Engineer: The target is replication factor A protein 3 from Lipomycetaceae, a yeast family. The binder is a 71-residue minibinder covering a largely greasy helical surface near the end of the target chain, plus a neighbouring patch of strand and loop. These are the sequences.

Target sequence: MPADSTPRVNATHLHIYPNQTVRLVGKVMEINGDVAVLDAKGTVRVFVPSDNTMAIGHAFEVTGKVQPDLTIRMLDGTDFGTGLNMDNANTLADLVQRFPDIFFSK

Starting binder, the first baseline: MDDWERALDEAERIAQFGPLSPSERKALNLIIKVLRDIAGEVPSSNRPYPRQIIRSMIRRLIAAIRRAARR

Backbone model:
Amino acid sequence: MPADSTPRVNATHLHIYPNQTVRLVGKVMEINGDVAVLDAKGTVRVFVPSDNTMAIGHAFEVTGKVQPDLTIRMLDGTDFGTGLNMDNANTLADLVQRFPDIFFSK
Amino acid sequence: MDDWERALDEAERIAQFGPLSPSERKALNLIIKVLRDIAGEVPSSNRPYPRQIIRSMIRRLIAAIRRAARR
Repeated sequence: MPADSTPRVNATHLHIYPNQTVRLVGKVMEINGDVAVLDAKGTVRVFVPSDNTMAIGHAFEVTGKVQPDLTIRMLDGTDFGTGLNMDNANTLADLVQRFPDIFFSK
Repeated sequence: MDDWERALDEAERIAQFGPLSPSERKALNLIIKVLRDIAGEVPSSNRPYPRQIIRSMIRRLIAAIRRAARR
């Protein structure tokens, strides 16, 4: 299980965590070879392994490393289906980011 | 009873009665509301793995609230 110190982010927080592993929930908008384009209060390019199970229109939680260009190299992913309201997922990230000492403590 | 509902009810109790600042209480109540909405948006009959992730998020919330209350 990932450590509870792993930050939960949307696109607006990626600049805070260069070269760190984050959790991001985004809606899959495009899949172009080994790059998936997700929307998470902004566009996020995610480099995915060849055996990924992403599907366009699904919300996915991506655990991955933030690259210097603010793309994510995916380490793990979970399909949340098509019923997740992205406003709720993005708001959750915004709220936990207000309290990093509570939610991302060492 | 769903583990989500029990866990969220516990988080609400701790947020309401715990020794938290007003701003901490307000934020935790908003997070609880959002998690309750998300839990209703994830299909329960489809796959157990997303439900496990939501339960994990709720458990981390409860642990964080308890840690804050012990300060």

Analyst: On the target, Asn88, Leu92, Leu95, Ile102 and Phe103 lie in helices and Phe99 in a loop. Beside them are Thr78 and Phe80 on strands, and Leu84 and Asn85 in a loop. Binder helices 2 and 3 cover this surface. The structures and the binding effects are all model predictions, so experiments could show something different.

Engineer: Trial 1 swaps leucine 35 to alanine, glutamate 41 to alanine and tyrosine 49 to tryptophan. On binder helix 2, Leu35 packs against target Leu92, while Glu41 touches Leu84 and Asn85 and hydrogen-bonds to Asn88 and to the backbone of Asn85. Tyr49, on helix 3, only grazes Thr78. Pick the right word for the variant's predicted binding: stronger or weaker?

Analyst: Weaker, by a large predicted margin, so the baseline stays. The model offers no pose it trusts, so new contacts can't be read. Alanine 41 cannot make the side-chain hydrogen bonds, which may contribute, but the three swaps can't be separated.

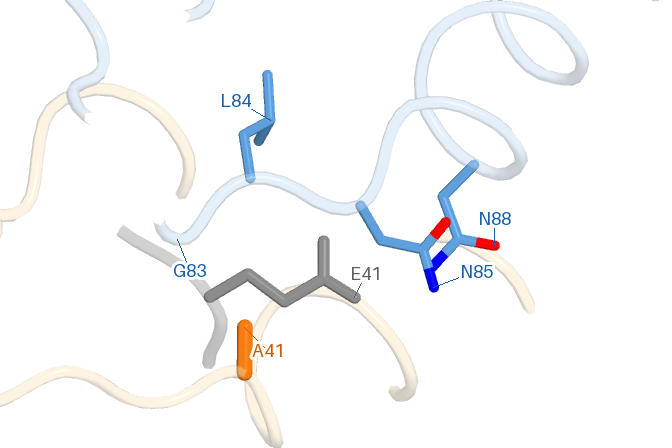
Glutamate 41 to alanine near target Gly83, Leu84, Asn85 and Asn88, with the old side chain gray, the new one orange and target residues blue. These views use one predicted model apiece and draw its polar contacts as dashes; a bond that most other predictions lack is treated as absent in the text.

Engineer: Trial 2 swaps leucine 30 to phenylalanine, isoleucine 38 to asparagine and methionine 57 to aspartate. Leu30 packs on target Leu95, Ile38 on Leu84, Asn88 and Leu92, and Met57, on helix 3, on Arg8 and Leu92. If we make these swaps, do we lose predicted affinity?

Analyst: Yes, predicted affinity falls a long way, and the baseline stays. Again there is no reliable pose. A likely reason is that asparagine and aspartate put polar or charged groups where greasy side chains met Leu92, though no single swap can be blamed.

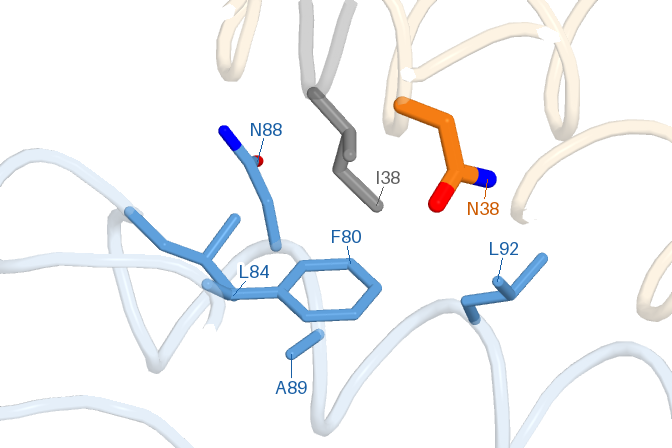
Isoleucine 38 to asparagine, laid onto the earlier design's pose, near target Phe80, Leu84, Asn88, Ala89 and Leu92.

Engineer: Trial 3 swaps isoleucine 31 to leucine and leucine 61 to glutamate. Ile31, on helix 2, packs on target Leu95 and Phe103; Leu61, on helix 3, also packs on Phe103. If both were adopted, would they be worth keeping for predicted binding?

Analyst: No, binding is predicted to decline, and the baseline stays. The pose is too uncertain to show new contacts. Glutamate's charge probably suits the greasy ring of Phe103 poorly, but leucine 31 came with it and may share the blame.

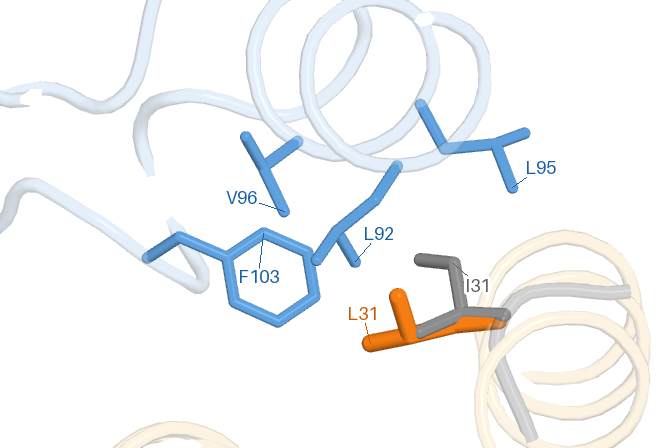
Isoleucine 31 to leucine near target Leu92, Leu95, Val96 and Phe103.

Engineer: Trial 4 swaps glutamate 41 to phenylalanine, proline 43 to leucine and tyrosine 49 to phenylalanine. Glu41 still has its contacts with target Leu84, Asn85 and Asn88. Pro43, in the loop after helix 2, brushes Phe80, and Tyr49 brushes Thr78. Is this a favourable change for predicted binding?

Analyst: No, unfavourable, with a large predicted loss. The baseline stays. No dependable pose emerges. Phenylalanine 41 cannot replace glutamate's side-chain hydrogen bonds, a plausible cause, though the other two swaps remain possible contributors.

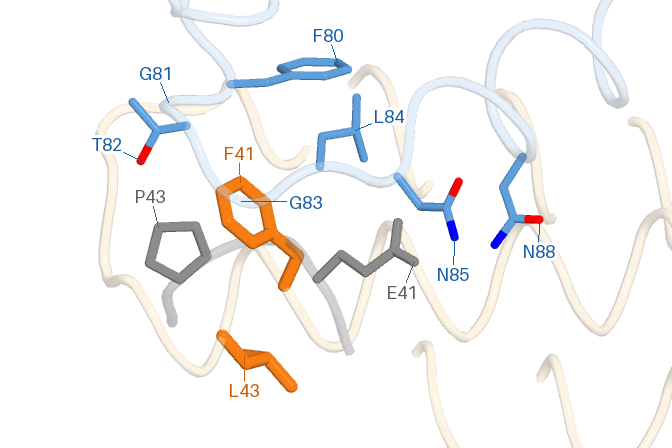
Glutamate 41 to phenylalanine and proline 43 to leucine near target residues Phe80 to Asn85 and Asn88.

Engineer: Trial 5 swaps isoleucine 38 to methionine and proline 50 to alanine. Ile38 packs on target Leu84, Asn88 and Leu92; Pro50, on helix 3, packs on Thr78 and Phe80. Keep or toss, by predicted binding?

Analyst: Keep; binding is predicted to improve, and this design becomes the baseline. Met38 holds the old contacts and adds Ala89. Ala50 keeps Phe80 but loses Thr78, while binder Arg47 now reaches Asp79, Phe80 and Gly81. Methionine's longer greasy chain may help, but the trial doesn't separate the two swaps.

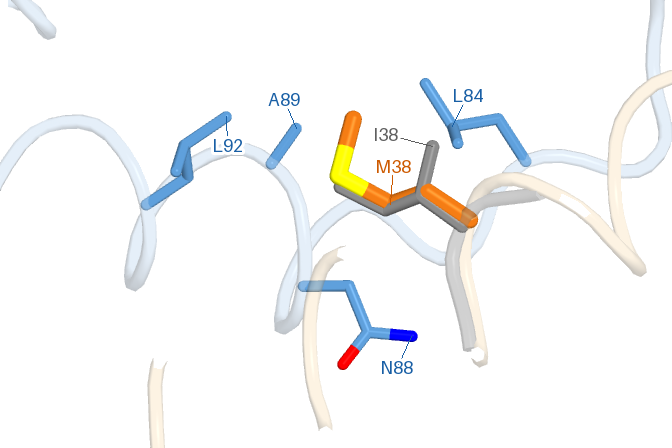
Isoleucine 38 to methionine near target Leu84, Asn88, Ala89 and Leu92.

Engineer: Trial 6 swaps methionine 38 to valine, alanine 50 to tryptophan and methionine 57 to valine. Met38 touches target Leu84, Asn88, Ala89 and Leu92, Ala50 touches Phe80, and Met57 touches Arg8 and Leu92. Is the predicted binding stronger or weaker?

Analyst: Weaker, and by a lot in the predictions; the baseline stays. There is no trustworthy pose. Valine is shorter than methionine at 38 and 57, and tryptophan is far bulkier than alanine at 50, so poor fit is a reasonable guess for the set.

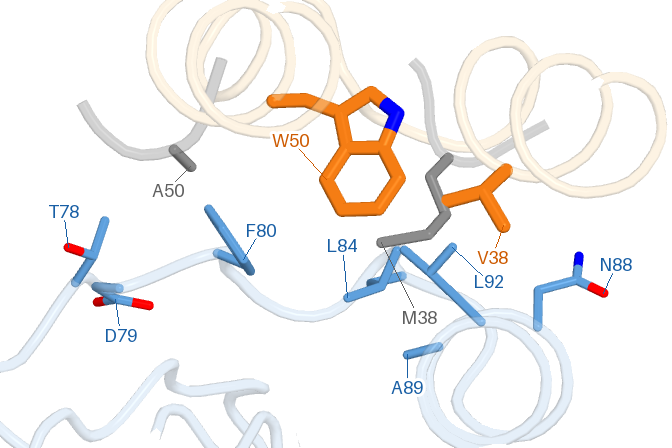
Methionine 38 to valine and alanine 50 to tryptophan near target Thr78, Asp79, Phe80, Leu84, Asn88, Ala89 and Leu92.

Engineer: Trial 7 swaps methionine 57 to isoleucine and arginine 60 to tyrosine. Met57 packs on target Arg8 and Leu92. Arg60, also on helix 3, forms a salt bridge with Asp4 but sits near the like charge of Arg8. Do we lose predicted affinity?

Analyst: No, predicted affinity is about the same, and the baseline stays. Ile57 keeps both contacts. Tyr60 gives up the salt bridge but still touches Asp4, and gains Phe103 along with a hydrogen bond to its backbone. These gains and losses may roughly cancel.

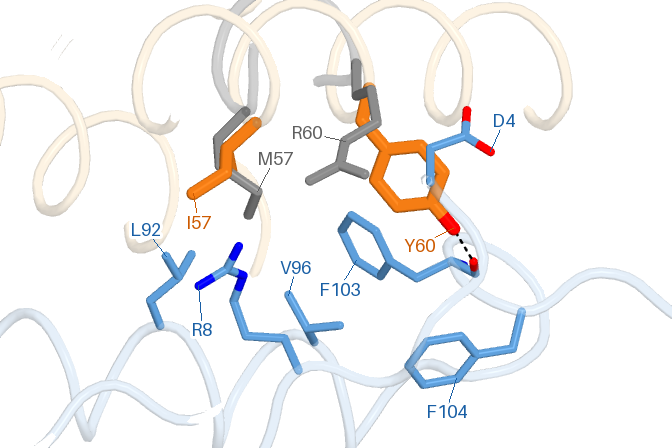
Arginine 60 to tyrosine and methionine 57 to isoleucine near target Asp4, Arg8, Leu92, Val96, Phe103 and Phe104.

Engineer: Trial 8 swaps arginine 60 to lysine and leucine 61 to serine. Arg60 has its salt bridge with target Asp4, and Leu61 packs on Phe103. Would the pair be worth keeping for predicted binding?

Analyst: Not especially; predicted binding barely changes, and the baseline stays. Lys60 has only faint contact with Ser5 and Phe103, and Ser61 only skims Phe103. The lost contacts would suggest a penalty, so they don't explain the result.

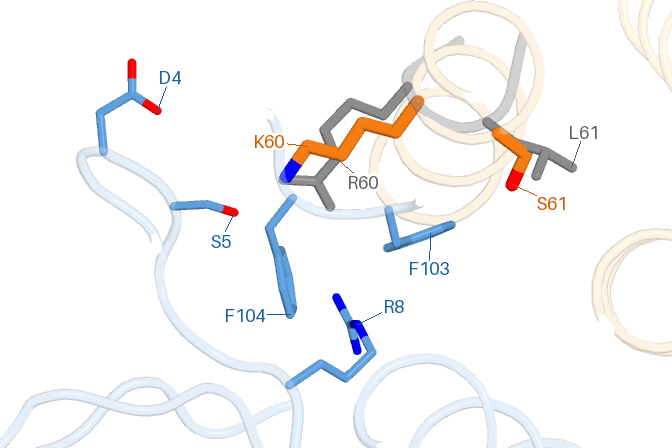
Arginine 60 to lysine and leucine 61 to serine near target Asp4, Ser5, Arg8, Phe103 and Phe104.

Engineer: Trial 9 makes one swap, alanine 64 to leucine. Ala64, on helix 3, packs on target Ile102. Is it a favourable change for predicted binding?

Analyst: Neutral, neither favourable nor harmful in the predictions. The baseline stays. Leu64 keeps Ile102 and adds Asp101. The extra neighbour is a charged residue, which a greasy side chain probably gains little from touching.

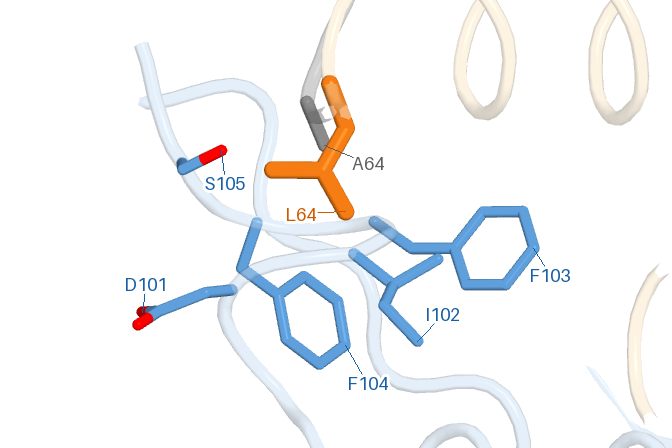
Alanine 64 to leucine near target Asp101, Ile102, Phe103, Phe104 and Ser105.

Engineer: Trial 10 swaps isoleucine 31 to methionine, alone. Ile31 packs on target Leu95 and Phe103. Keep or toss, by predicted binding?

Analyst: Keep; binding is predicted to improve, and the baseline now carries Met31. It holds both contacts and adds Leu92, while neighbouring binder Leu30 picks up Thr91. The longer, flexible side chain likely covers more of the greasy surface.

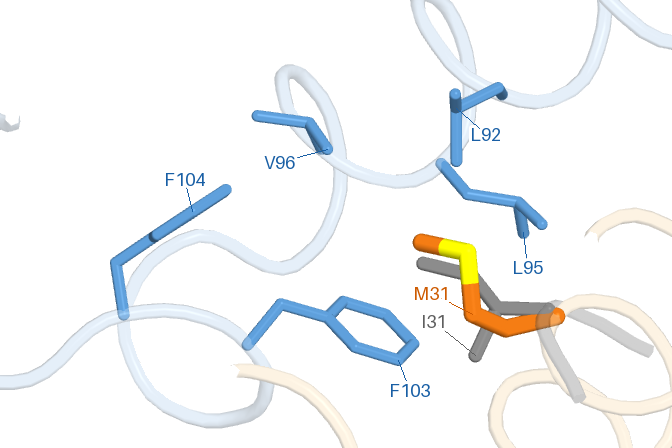
Isoleucine 31 to methionine near target Leu92, Leu95, Val96, Phe103 and Phe104.

Engineer: Trial 11 swaps alanine 27 to glutamate, methionine 57 to isoleucine and alanine 64 to leucine. Ala27, on helix 2, packs on target Phe99; Met57 on Arg8 and Leu92; Ala64 on Ile102 and Phe103. Is the predicted binding stronger or weaker?

Analyst: Stronger in the predictions, and all three swaps enter the baseline. Glu27 forms a salt bridge with Arg98, Ile57 adds Phe103, and Leu64 adds Phe99. Binder Arg67 also gains a salt bridge with Asp101. Opposite charges and added greasy contact are the likely reasons, with credit shared.

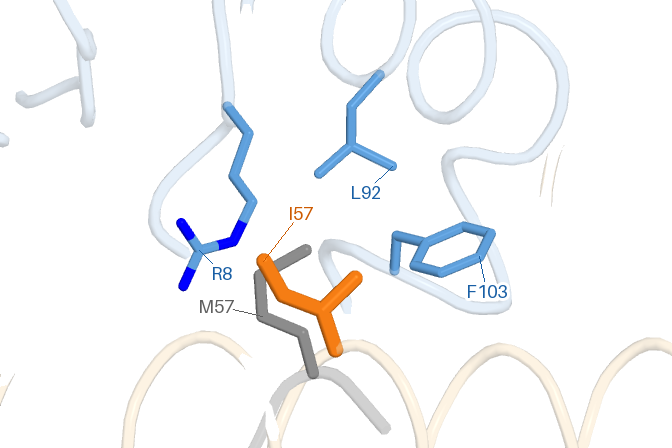
Methionine 57 to isoleucine near target Arg8, Leu92 and Phe103.

Engineer: Trial 12 swaps alanine 50 to valine and arginine 67 to asparagine. Ala50 packs on target Phe80. Arg67, on helix 3, packs on Ile102 and forms the salt bridge with Asp101. Do we lose predicted affinity?

Analyst: Yes, predicted affinity falls sharply, and the baseline stays. Val50 still meets Phe80, but Asn67 holds no lasting contact, and binder Ile53 loses Glu61 and Thr78. Uncharged asparagine cannot form the salt bridge, a likely part of the loss, though valine 50 isn't cleared.

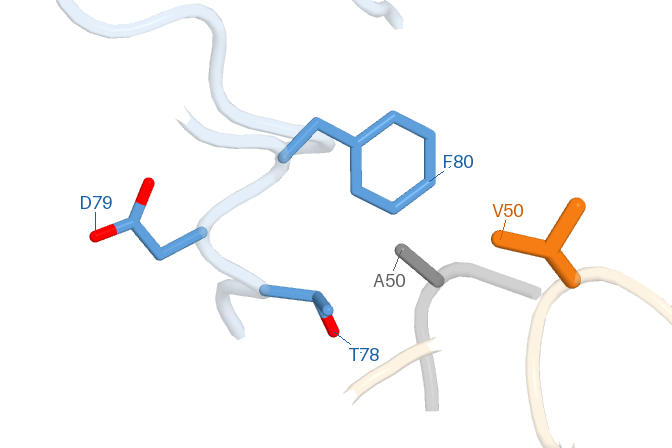
Alanine 50 to valine near target Thr78, Asp79 and Phe80.

Engineer: Trial 13 swaps methionine 31 to leucine, isoleucine 57 to valine and leucine 61 to tyrosine. Met31 packs on target Leu95, Phe99 and Phe103, Ile57 on Arg8, Leu92 and Phe103, and Leu61 lies at the fringe of Phe103. Would the set be worth keeping for predicted binding?

Analyst: No, binding is predicted to decline greatly, and the baseline stays. Leu31 keeps only Leu95, and Val57 only Phe103. Tyr61 gains Phe99 and Phe103, but binder Arg47 loses its salt bridge with Asp79. The shorter side chains at 31 and 57 probably reach less of the surface.

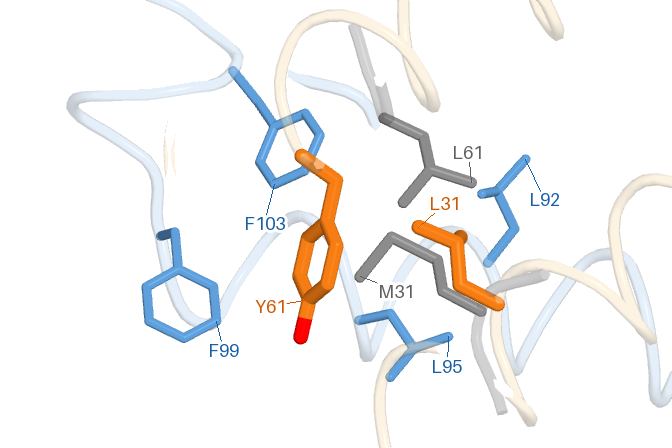
Methionine 31 to leucine and leucine 61 to tyrosine near target Leu92, Leu95, Phe99 and Phe103.

Engineer: Trial 14 swaps glutamate 27 to arginine, isoleucine 53 to methionine and leucine 61 to glutamine. Glu27 has its salt bridge with target Arg98, Ile53, on helix 3, packs on Glu61, Thr78 and Phe80, and Leu61 has slight contact with Phe103. Is this favourable for predicted binding?

Analyst: Neutral; predicted binding is about the same, and the baseline stays. The whole pose shifts. Arg27 sits near the like charge of Arg98 but touches Leu95, Ile102 and Phe103; Met53 moves to Arg8, and Gln61 packs on Phe103. New contacts may offset the lost ones, including Arg47's salt bridge with Asp79.

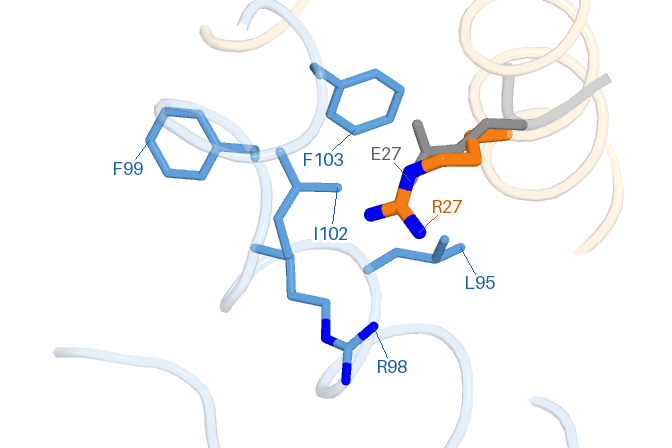
Glutamate 27 to arginine near target Leu95, Arg98, Phe99, Ile102 and Phe103.

Engineer: Trial 15 swaps isoleucine 53 to arginine and arginine 60 to asparagine. Ile53 packs on target Glu61, Thr78 and Phe80. Arg60 now packs on Ile102 and Phe103 and hydrogen-bonds to the backbone of Ile102 and Ser105. Keep or toss, by predicted binding?

Analyst: Toss; binding is predicted to worsen greatly, and the baseline stays. Arg53 forms a salt bridge with Glu61 but lies close to Arg8 and Arg23. Asn60 keeps only Phe103, and binder Arg67 loses its salt bridge with Asp101. Repulsion between like charges may contribute, alongside the contacts lost at 60.

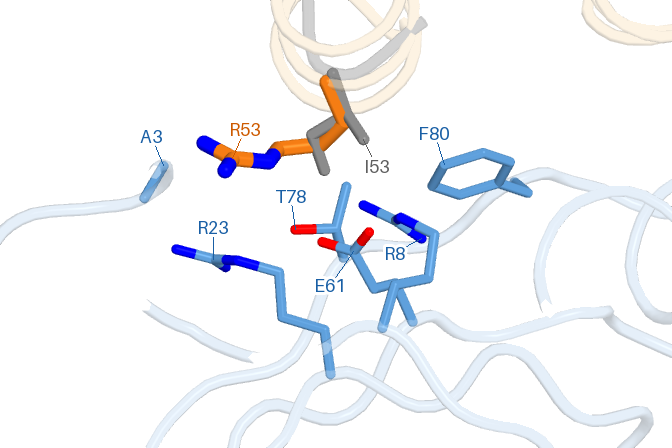
Isoleucine 53 to arginine near target Ala3, Arg8, Arg23, Glu61, Thr78 and Phe80.

Engineer: Trial 16 swaps leucine 30 to aspartate and leucine 61 to glycine. Leu30 packs on target Leu95, and Leu61 makes marginal contact with Phe103. Is the predicted binding stronger or weaker?

Analyst: Weaker, with a large predicted drop, so the baseline stays. Asp30 still touches Leu95, while Gly61 has no stable contact and binder Met38 loses Leu84 and Ala89. A charged group against greasy Leu95 is a likely problem, but glycine 61 came with it.

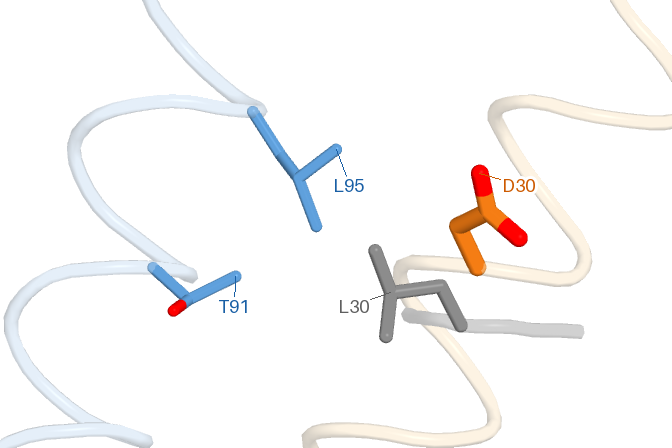
Leucine 30 to aspartate near target Thr91 and Leu95.

Engineer: Trial 17 swaps glutamate 41 to aspartate, alone. Glu41 packs on target Leu84 and Asn85 and hydrogen-bonds to Asn88 and to the backbone of Asn85. Do we lose predicted affinity?

Analyst: No, we gain it in the predictions, and Asp41 joins the baseline. It keeps Leu84 and the hydrogen bond to the backbone of Asn85, adds Gly83, and loses the hydrogen bond to Asn88. Aspartate keeps the acidic group on a shorter chain, but the contacts alone don't explain the gain.

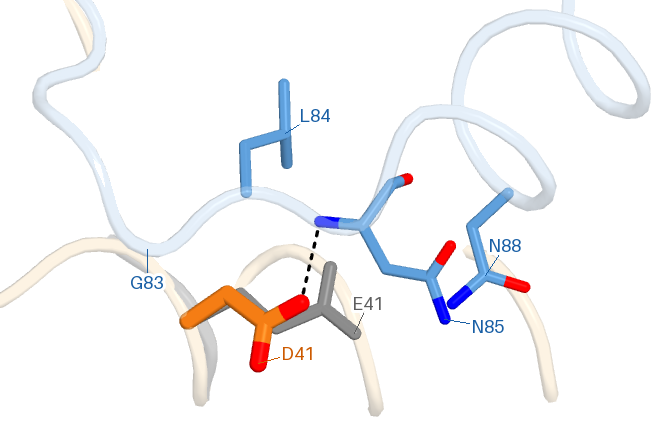
Glutamate 41 to aspartate near target Gly83, Leu84, Asn85 and Asn88.

Engineer: Which design is best overall?

Analyst: The one from trial 17, predicted to bind far better than the start.

Final binder: MDDWERALDEAERIAQFGPLSPSERKELNLMIKVLRDMAGDVPSSNRPYARQIIRSIIRRLIALIRRAARR

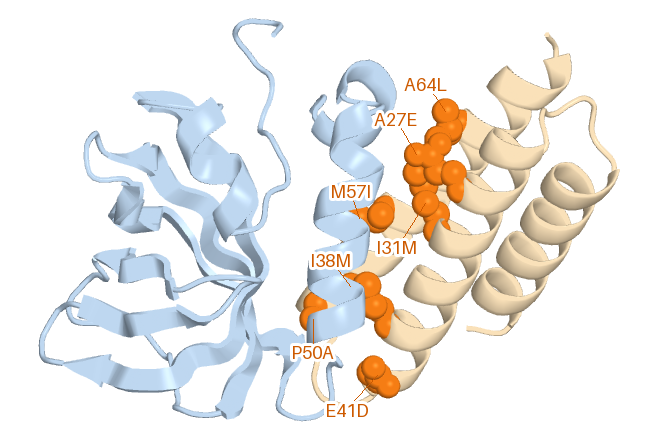
The whole final complex, target pale blue and binder pale orange, with the side chains that differ from the start as orange spheres.

Engineer: What does this target want from a binder?

Analyst: The predictions favor a greasy core on helix 2. Methionine at 31 has the clearest support, since it improves predicted binding alone; methionine at 38 improves it alongside alanine 50. Leucines 30 and 35 meet Leu95 and Leu92, and their replacements appear only in losing combinations.

On helix 3, isoleucine 57 and leucine 64 suit Leu92, Phe99, Ile102 and Phe103, though their gain arrives together with glutamate 27. Valine or aspartate at 57 appears only in losing sets. Isoleucine 53 suits Phe80, and arginine there is best avoided. Alanine at 50 is the safer choice over valine or tryptophan, though neither is tested alone.

At the rim, charge and hydrogen bonding matter. Position 41 favors an acid, with aspartate ahead of glutamate; alanine and phenylalanine fall in losing sets. Arginine 67 pairs with Asp101, and glutamate 27 with Arg98, although arginine 27 is tolerated in a shifted pose. Position 60 accepts tyrosine or lysine in earlier baselines, but asparagine appears in a heavy later loss. Position 61 is more forgiving: serine and glutamine come through in neutral sets, while glutamate, tyrosine and glycine appear only in losing ones.

Above all, avoid placing charge against the leucines or shortening the side chains that cover them.